Scientist: A lone tryptophan sits in a strand of this site, among aliphatic side chains and a phenylalanine. The target is a DUF2442 domain-containing protein from an unclassified Brevundimonas, possibly just one domain of it.

Target sequence: MTEIRMVEARRVRALDGYRLEIVFDDDTVGVIDLTDFVGLGEVTEPLRDPAYFRRVFVEMGTPTWPNGCNIDPINAQMTMREAGTLRAVSAAV

Starting nanobody: QVQLQESGGGLVQPGGSLRLSCAASGSIEGIDVLGWYRQAPGKQRELVAAILRRIMSYYADSVKGRFTISRDNAKNTVYLQMNSLKPEDTAVYYCTALSVEENEDYWGQGTQVTVSS

Predicted complex (target, then binder):
């Protein structure tokens, strides 16, 4: 049985190059690169515009864009953990 | 090639729940977008929810917080959990799969969901 950490995003910030910095409610932080996602279809098309990409916000613990696209915080953190890029907030300088 | 078959539709009272299932004939591991569309009588077809690869999702405003899309790769199945159903959710629900590499857009035949008191 796979252990699932039930986490929510506390904060999100758009970085250059279609990247997001996400701070989770378990006091971890990581960066995820969404370059491969912005071309997947009509719902991701607005994300190609850097000004629109920066409009990401946290809604009910989930990084979200105004059109309804969102990032699953559990899978995002799991991906960051598997890649070795997830860090404790005190180490995120 | 992927063939999709929906099930789990039916008649339910307002406030009730349903889980739709979509069985795929082939692996969904390489599919870029898995989604559910719905079409009510006299209305345009609308995207309700989608999973993009593994990390990104989409939910229409009208279902946000009530519906959850998920996938089980071992069973080659996509699910739509529908809670707190409203009469406005009455529609035929279609499972879809998009492969960008193959430039293919696969559709199921649809399953009817009716929410009425």
């Amino acid at each position: 049985m796979t252990e699932i950490r039930m986490v929510e995003a506390r904060r999100v910030r758009a970085l250059d190059g279609y990247r997001l910095e996400i701070v989770f409610d378990d006091d971890t932080v990581g960066v995820i690169d969404l370059t491969d996602f912005v071309g997947l279809g009509e719902v991701t098309e607005p994300l190609r515009d850097p000004a629109y990409f920066r409009r990401v916000f946290v809604e009910m613990g989930t990084p979200t864009w105004p059109n309804g696209c969102n990032i699953d915080p559990i899978n995002a953190q799991m991906t960051m953990r598997e890649a070795g890029t997830l860090r404790a907030v005190s180490a995120a300088v | 090639q992927v063939q999709l078959q929906e099930s789990g539709g039916g008649l339910v009272q307002p406030g009730g729940s349903l889980r739709l299932s979509c069985a795929a004939s082939g692996s969904i591991e390489g599919i870029d977008v898995l989604g559910w569309y719905r079409q009510a009588p006299g209305k345009q077809r609308e995207l309700v929810a989608a999973i993009l690869r593994r990390i990104m999702s989409y939910y229409a405003d009208s279902v946000k917080g009530r519906f959850t899309i998920s996938r089980d790769n071992a069973k080659n199945t996509v699910y739509l959990q529908m809670n707190s159903l409203k009469p406005e959710d009455t529609a035929v629900y279609y499972c879809t799969a998009l492969s960008v590499e193959e430039n293919e857009d696969y559709w199921g035949q649809g399953t009817q969901v009716t929410v009425s008191s």

How do they meet?

Colleague: All structures and binding effects here are computed, not measured. Numbering runs sequentially along each chain, without an antibody scheme. That tryptophan is target Trp65, touched by binder Met56. CDR2 makes most of the contacts, pairing its backbone with target Asn70 and Asp72 and packing against target Phe37, Leu40 and Val43. Each mutant is compared with the incumbent, the best design so far.

Scientist: Binder Tyr58 rests on target Val43 and Gly68. Verdict on p.Tyr58Phe?

Colleague: Predicted neutral, so the incumbent stays. Phenylalanine keeps the same contacts, suggesting that the hydroxyl adds little.

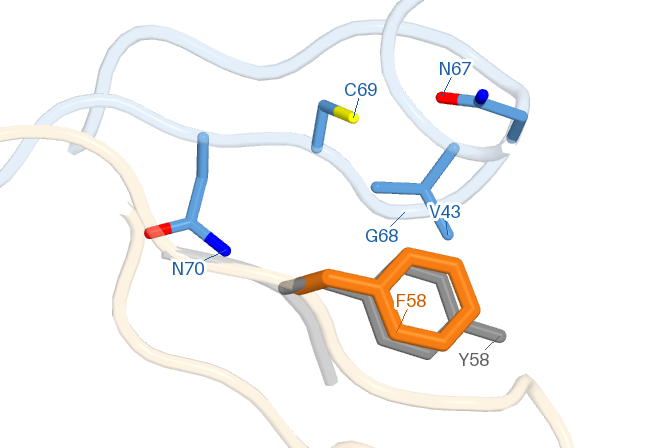
Binder p.Tyr58Phe near target Val43 and Gly68, with the old side chain gray, the new orange and target residues blue. The close-ups each come from a single predicted structure, whose polar contacts are dashed; the discussion ignores those that don't recur across predictions.

Scientist: In CDR2, Arg54 hydrogen-bonds through its backbone to target Asn75, Ser57 pairs with target Asn70, and Tyr59 grazes target Gly68 and Asn70. What's the effect of p.Arg54Lys, p.Ser57Gly, p.Tyr58Val and p.Tyr59Ser together?

Colleague: Strongly negative, as predicted, with no reliable pose. Glycine may loosen the paired backbone and valine may cover less surface than a ring, but the mutations can't be separated.

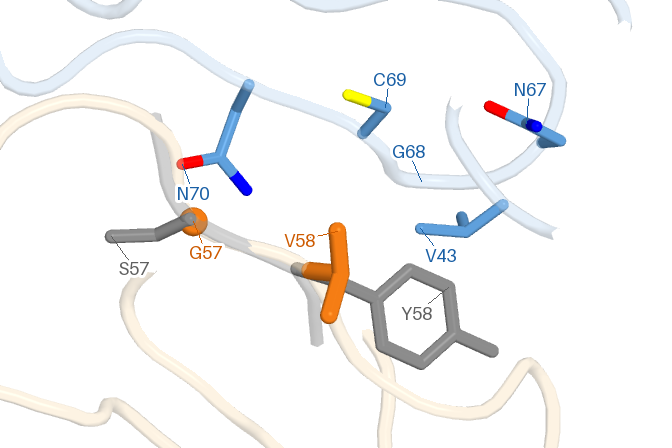
Binder p.Tyr58Val and p.Ser57Gly near target Val43, Gly68 and Asn70.

Scientist: With p.Tyr59Asp alone, replacing that grazing ring, is binding tightened or loosened?

Colleague: Greatly tightened, by the look of the prediction, and this becomes the incumbent. Asp59 pairs its backbone with target Gly68 and hydrogen-bonds to target Asn70, though binder Ser57 gives up a bond to that asparagine. A short carboxylate probably suits the neighbouring amide better than a bulky ring does.

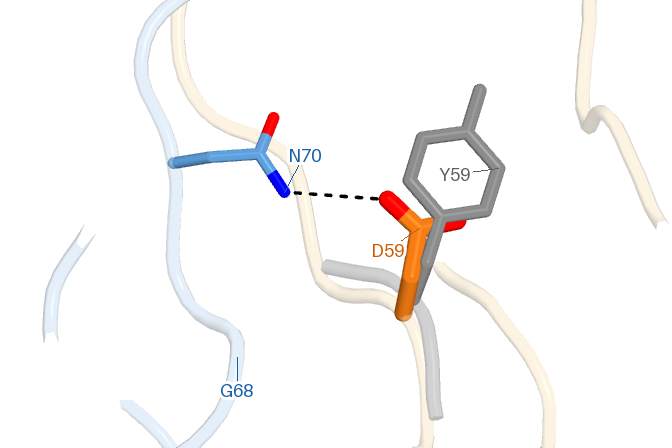
Binder p.Tyr59Asp beside target Gly68 and Asn70.

Scientist: Binder Leu52 touches target Leu40. Binder Ile55 lies against target Ile32, Phe37 and Asn75, its backbone paired with target Asp72. What happens to affinity with p.Leu52Phe and p.Ile55Val?

Colleague: Predicted affinity rises, and both are carried forward. Phe52 reaches target Val43 and Thr44 as well as Leu40, while Val55 keeps isoleucine's partners. Binder Asp32 leaves target Leu40, and binder Met56 leaves target Trp65. Broader nonpolar coverage by the ring could explain the gain, though neither mutation is isolated here.

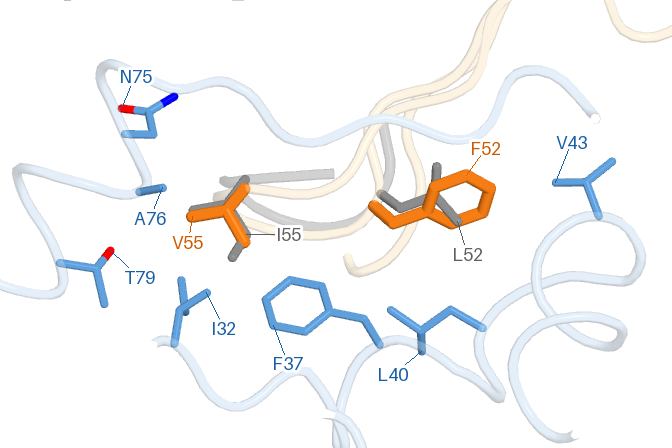
Binder p.Ile55Val and p.Leu52Phe near target Ile32, Phe37, Leu40 and Val43.

Scientist: Ser99, in CDR3, has no lasting target contact. True or false: the p.Ser99Asp mutant binds less tightly than the incumbent.

Colleague: False; predicted binding is roughly equal, and serine stays. Aspartate finds no partner either.

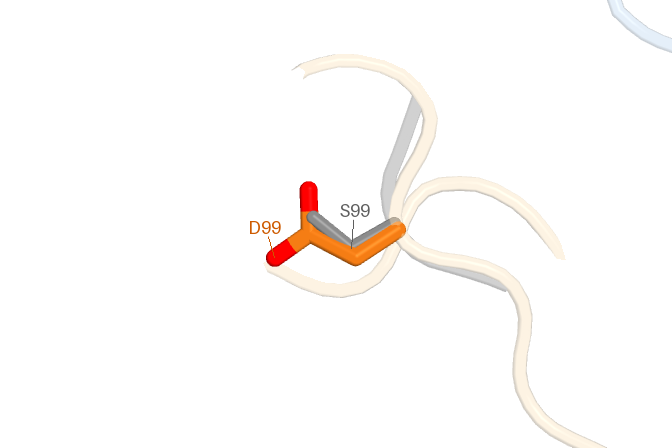
Binder p.Ser99Asp, with no target residue close enough to draw.

Scientist: Binder Phe52 covers target Leu40, Val43 and Thr44, and binder Ser57 pairs with target Asn70. Does a mutant with p.Phe52Trp and p.Ser57Arg lose or gain affinity?

Colleague: It loses a great deal in the prediction. Yet Trp52 adds target Phe37 and a hydrogen bond to the target Leu40 backbone, while Arg57 adds a hydrogen bond to target Asn70 and a salt bridge with target Asp72. Binder Arg53, however, loses its packing on target Phe37 and Leu40. The larger ring may crowd it out; added contacts need not mean a better fit.

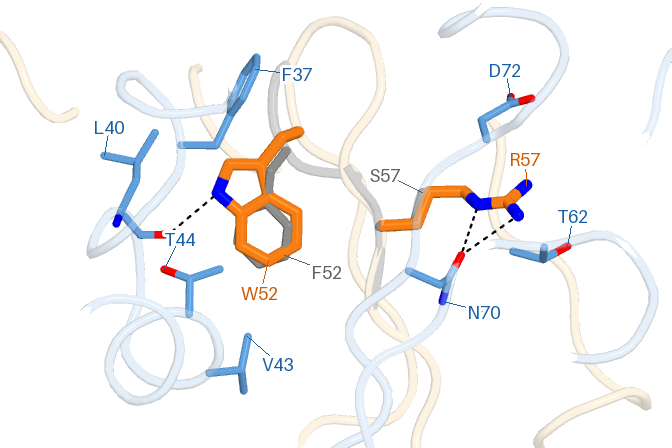
Binder p.Phe52Trp and p.Ser57Arg near target Phe37, Leu40, Asn70 and Asp72.

Scientist: Binder Ser57 has that backbone pairing, and Leu98 in CDR3 just brushes target Leu40. Verdict on p.Ser57Asn with p.Leu98Glu?

Colleague: Neutral by prediction; neither is kept. Asn57 preserves the pairing, which needs no particular side-chain group, and Glu98 makes no steady contact. The leucine's light touch seems dispensable.

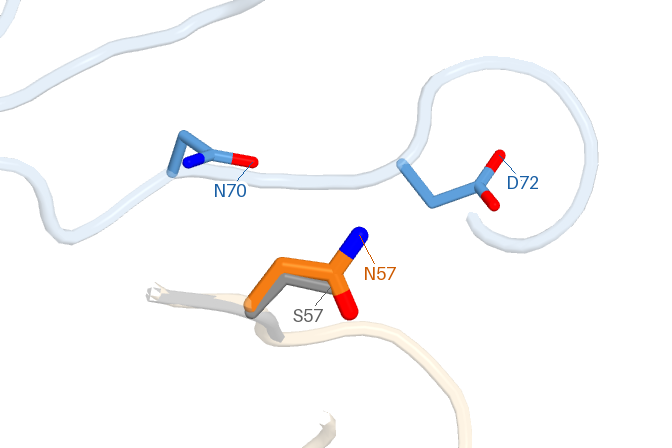
Binder p.Ser57Asn beside target Asn70 and Asp72.

Scientist: Binder Phe52 and Val55 sit on the nonpolar patch, Asp59 bonds to target Gly68 and Asn70, and Ser99 is free. What's the effect of p.Phe52Leu, p.Val55Ile, p.Asp59Tyr and p.Ser99Asp?

Colleague: Strongly negative, computationally. This is the starting design plus Asp99. Leu52 misses target Thr44, and Ile55 keeps valine's partners. Tyr59 retains the backbone pairing with target Gly68 but lacks the bond to target Asn70. Given aspartate's earlier solo result, its removal is the likeliest main cause.

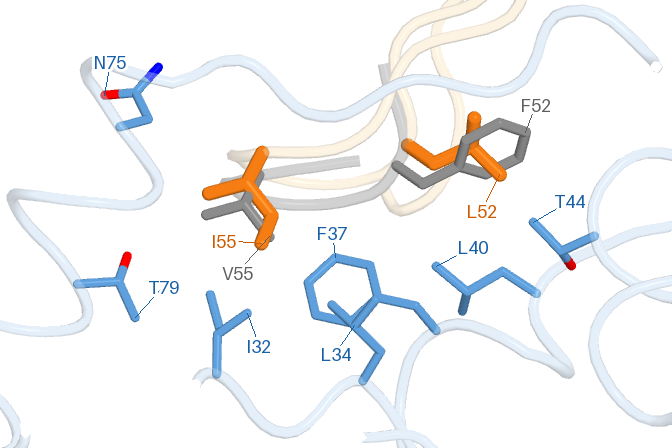
Binder p.Val55Ile and p.Phe52Leu near target Ile32, Phe37, Leu40 and Thr44.

Scientist: Val33 in CDR1 touches target Leu40. Binder Arg54 now lies on target Asn75 and forms a salt bridge with target Glu82. With p.Val33Ile, p.Phe52Leu, p.Arg54Gly and p.Val55Ile, is binding tightened or loosened?

Colleague: Much loosened, going by the model. Ile33 still touches target Leu40, but Leu52 touches only that residue, and Ile55 loses target Asn75. Gly54 keeps its backbone bond while losing the packing and salt bridge. I suspect the missing arginine, without proof.

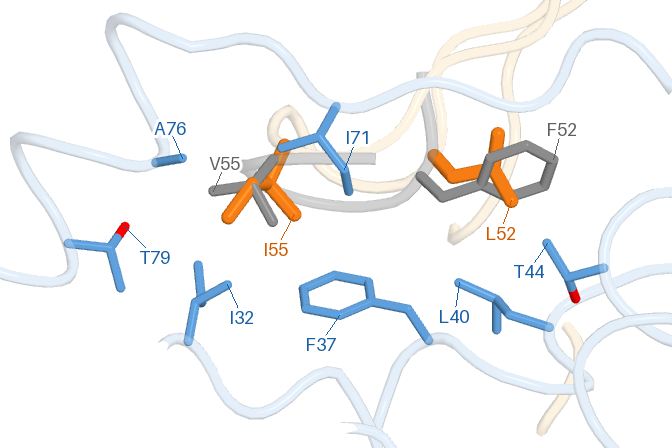
Binder p.Val55Ile and p.Phe52Leu near target Phe37, Leu40, Ile71 and Thr79.

Scientist: Glu104 in CDR3 has no steady partner on the target. What happens to affinity with p.Glu104Ala?

Colleague: Predicted affinity holds steady, and the incumbent remains. Alanine makes no lasting contact either, so this charge appears unimportant to the interface.

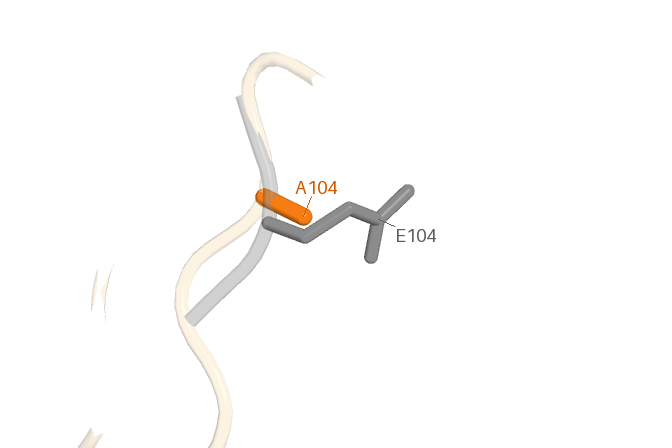
Binder p.Glu104Ala, with no target residue near enough to show.

Scientist: Binder Asp32 skims target Leu40, while binder Ser57, Tyr58 and Asp59 run along target Gly68 to Asn70, the ring also touching target Val43. True or false: combining p.Asp32Ser, p.Ser57Gly, p.Tyr58Leu and p.Asp59Asn weakens binding.

Colleague: True; it is predicted to bind far less tightly, and no trustworthy pose emerges. Adding flexibility while removing a ring and a charge may unsettle the strand pairing, but no single culprit can be named.

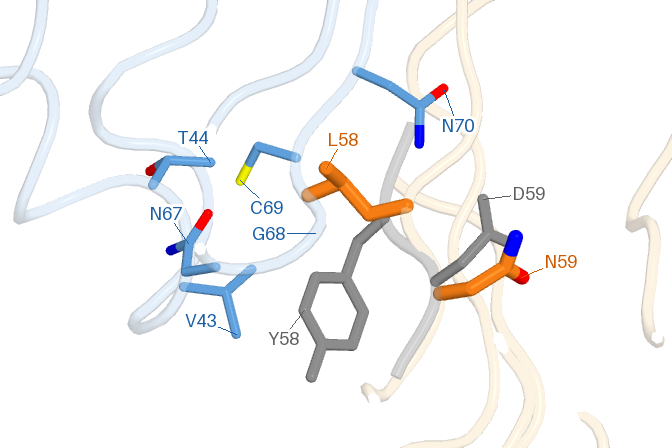
Binder p.Tyr58Leu and p.Asp59Asn, laid onto the incumbent's pose, near target Val43, Gly68 and Asn70.

Scientist: Binder Arg54 holds target Asn75 and Glu82, and binder Asp59 holds target Gly68 and Asn70; Leu98 and Ser99 touch little or nothing. Loss or gain with p.Arg54Gly, p.Asp59Tyr, p.Leu98Glu and p.Ser99Asn?

Colleague: A large predicted loss. Gly54 merely grazes target Phe37, Tyr59 keeps only its backbone pairing, and the CDR3 replacements make no steady contact. Binder Arg53 and Val55 also slip off target Phe37. Removing polar anchors on both sides of the packed segment probably outweighs the scattered contacts gained elsewhere.

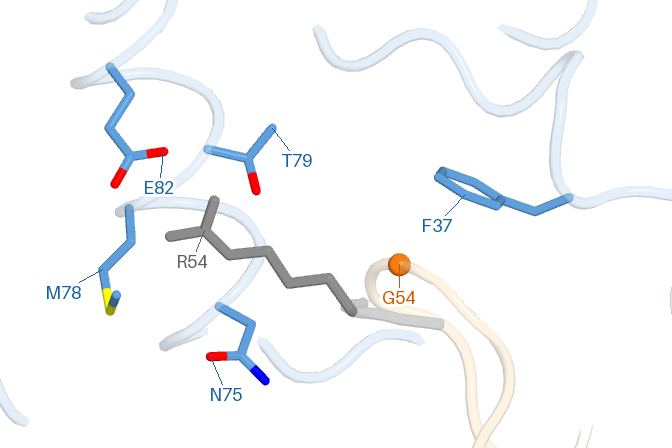
Binder p.Arg54Gly near target Phe37, Asn75 and Glu82.

Scientist: Binder Phe52 and Arg53 share target Leu40, Arg53 and Val55 share target Phe37, and Tyr58 covers target Val43. Verdict on p.Phe52Ser, p.Arg53Leu, p.Val55Leu and p.Tyr58Phe?

Colleague: Predicted to be highly detrimental, with no dependable pose. Phe58 alone is tolerated, which points toward the others. Serine would give up nonpolar coverage, and the leucines may be the wrong shape for their places.

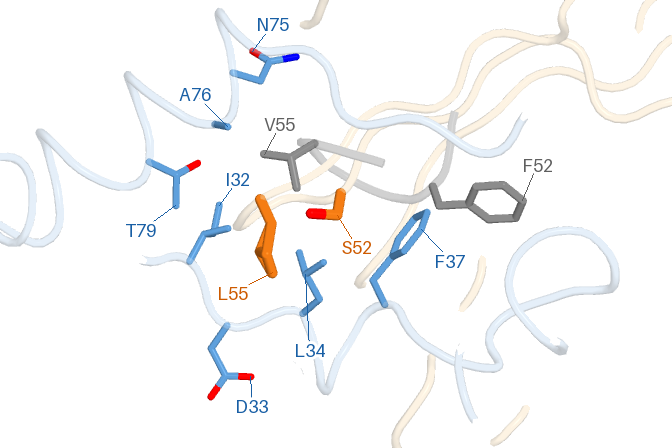
Binder p.Val55Leu and p.Phe52Ser, with target Ile32, Leu34, Phe37 and Asn75.

Scientist: Binder Val55 contacts target Ile32, Phe37 and Asn75, and binder Met56 reaches target Phe37, Leu47 and Ile71. What's the effect of p.Val55Ser with p.Met56Ile?

Colleague: Sharply negative in the prediction, and the pose is uncertain. Serine brings a hydroxyl to a greasy patch, while branched isoleucine lacks methionine's flexible reach. Either could be responsible.

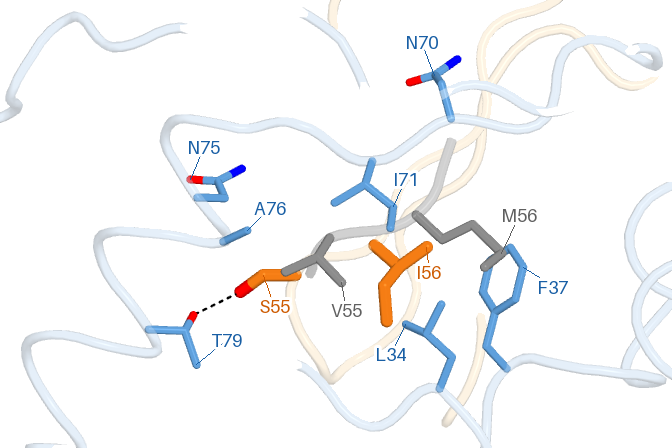
Binder p.Val55Ser and p.Met56Ile near target Leu34, Phe37 and Ile71.

Scientist: The rings of binder Phe52 and Tyr58 both rest on target Val43. With p.Phe52Trp and p.Tyr58Leu, is binding tightened or loosened?

Colleague: Greatly loosened, the computation suggests, without a convincing pose. Each mutation also appears in an earlier poor mutant, but never alone. Excess bulk at binder position 52, loss of the flat ring at 58, or both could account for it.

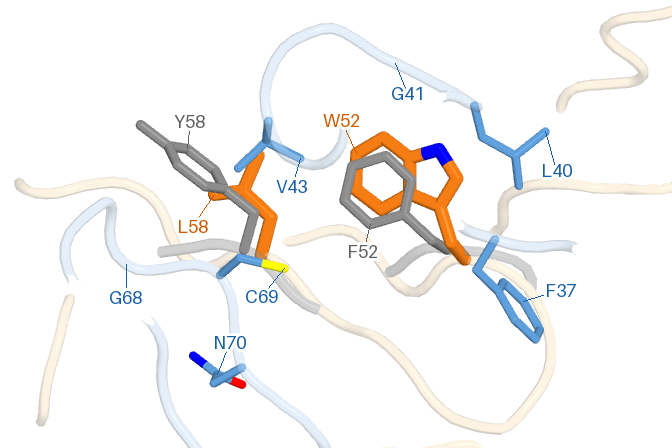
Binder p.Phe52Trp and p.Tyr58Leu near target Leu40, Val43 and Gly68.

Scientist: Binder Val33 and Leu98 touch target Leu40, the latter faintly. Val55 sits by target Ile32 and Phe37, and Ser57 pairs with target Asn70. What happens to affinity with p.Val33Ile, p.Val55Ile, p.Ser57Lys and p.Leu98Glu?

Colleague: Computed affinity rises, and all of them enter the incumbent. Ile55 adds target Leu34, and Lys57 keeps the pairing while lying against target Asp72. Binder Met56 gains target Thr44 and Trp65, and binder Asp32 returns to target Leu40. Ile33 only brushes target Leu40 and Gly41, and Glu98 has no steady partner. Fuller packing and a positive charge near aspartate are plausible reasons, but the credit belongs to the combination.

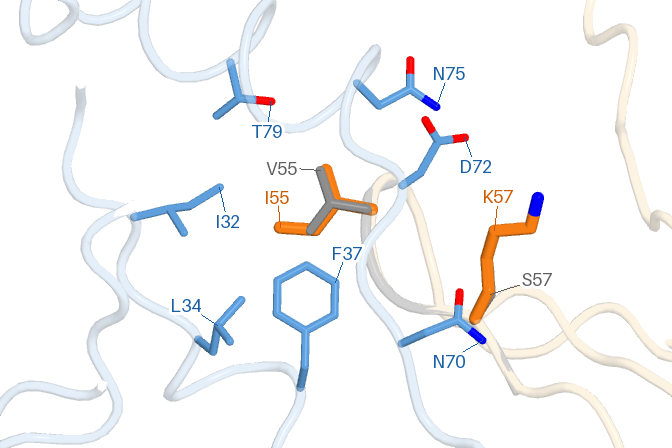
Binder p.Val55Ile and p.Ser57Lys near target Leu34, Phe37, Asn70 and Asp72.

Scientist: Binder Phe52 still spans target Leu40, Val43 and Thr44. True or false: the p.Phe52Leu mutant binds less tightly than the incumbent.

Colleague: False; modelled binding is about equal, so phenylalanine stays. Leu52 touches only target Leu40, while binder Ile55 loses target Leu34 and binder Met56 loses target Thr44. The contacts don't explain the tie, but the ring appears optional in this background.

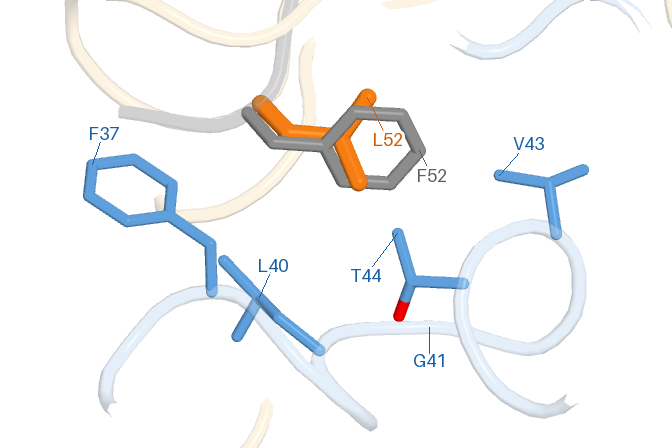
Binder p.Phe52Leu near target Leu40, Val43 and Thr44.

Scientist: Which design comes out best overall?

Colleague: The incumbent, carrying p.Val33Ile, p.Leu52Phe, p.Ser57Lys, p.Tyr59Asp and p.Leu98Glu relative to the start. It is predicted to bind far better, with a confidently modelled interface.

Its sequence: QVQLQESGGGLVQPGGSLRLSCAASGSIEGIDILGWYRQAPGKQRELVAAIFRRIMKYDADSVKGRFTISRDNAKNTVYLQMNSLKPEDTAVYYCTAESVEENEDYWGQGTQVTVSS

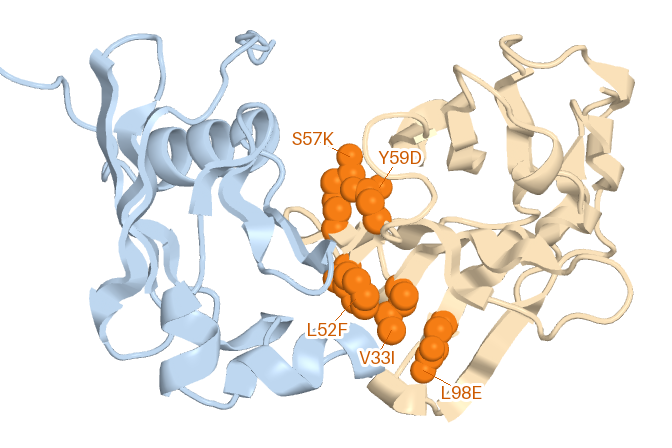
The whole final complex, with the target pale blue, the binder pale orange and side chains that differ from the start as orange spheres.

Scientist: So what does this target want from a binder?

Colleague: The predictions favor a CDR2 whose backbone at positions 55, 57 and 59 pairs with target Asp72, Asn70 and Gly68. The clearest side-chain preference is binder Asp59, bonding to target Asn70. Around target Phe37, they favor isoleucine or valine at binder position 55 and methionine at 56, with phenylalanine or leucine at 52 over target Leu40.

The better designs also keep binder Arg53 on target Leu40, Arg54 against target Glu82, and an aromatic ring at 58 over target Val43. Binder position 57 accepts serine or asparagine, and has lysine in the best design. Framework Lys64 forms a salt bridge with target Glu59, though no mutant probes it, and the CDR3 positions tried seem to matter little.

The predictions argue against tyrosine at binder position 59. They also disfavor tryptophan or serine at 52, glycine at 54 or 57, serine or leucine at 55, isoleucine at 56 and aliphatic residues at 58, though evidence for these comes only from combined mutations.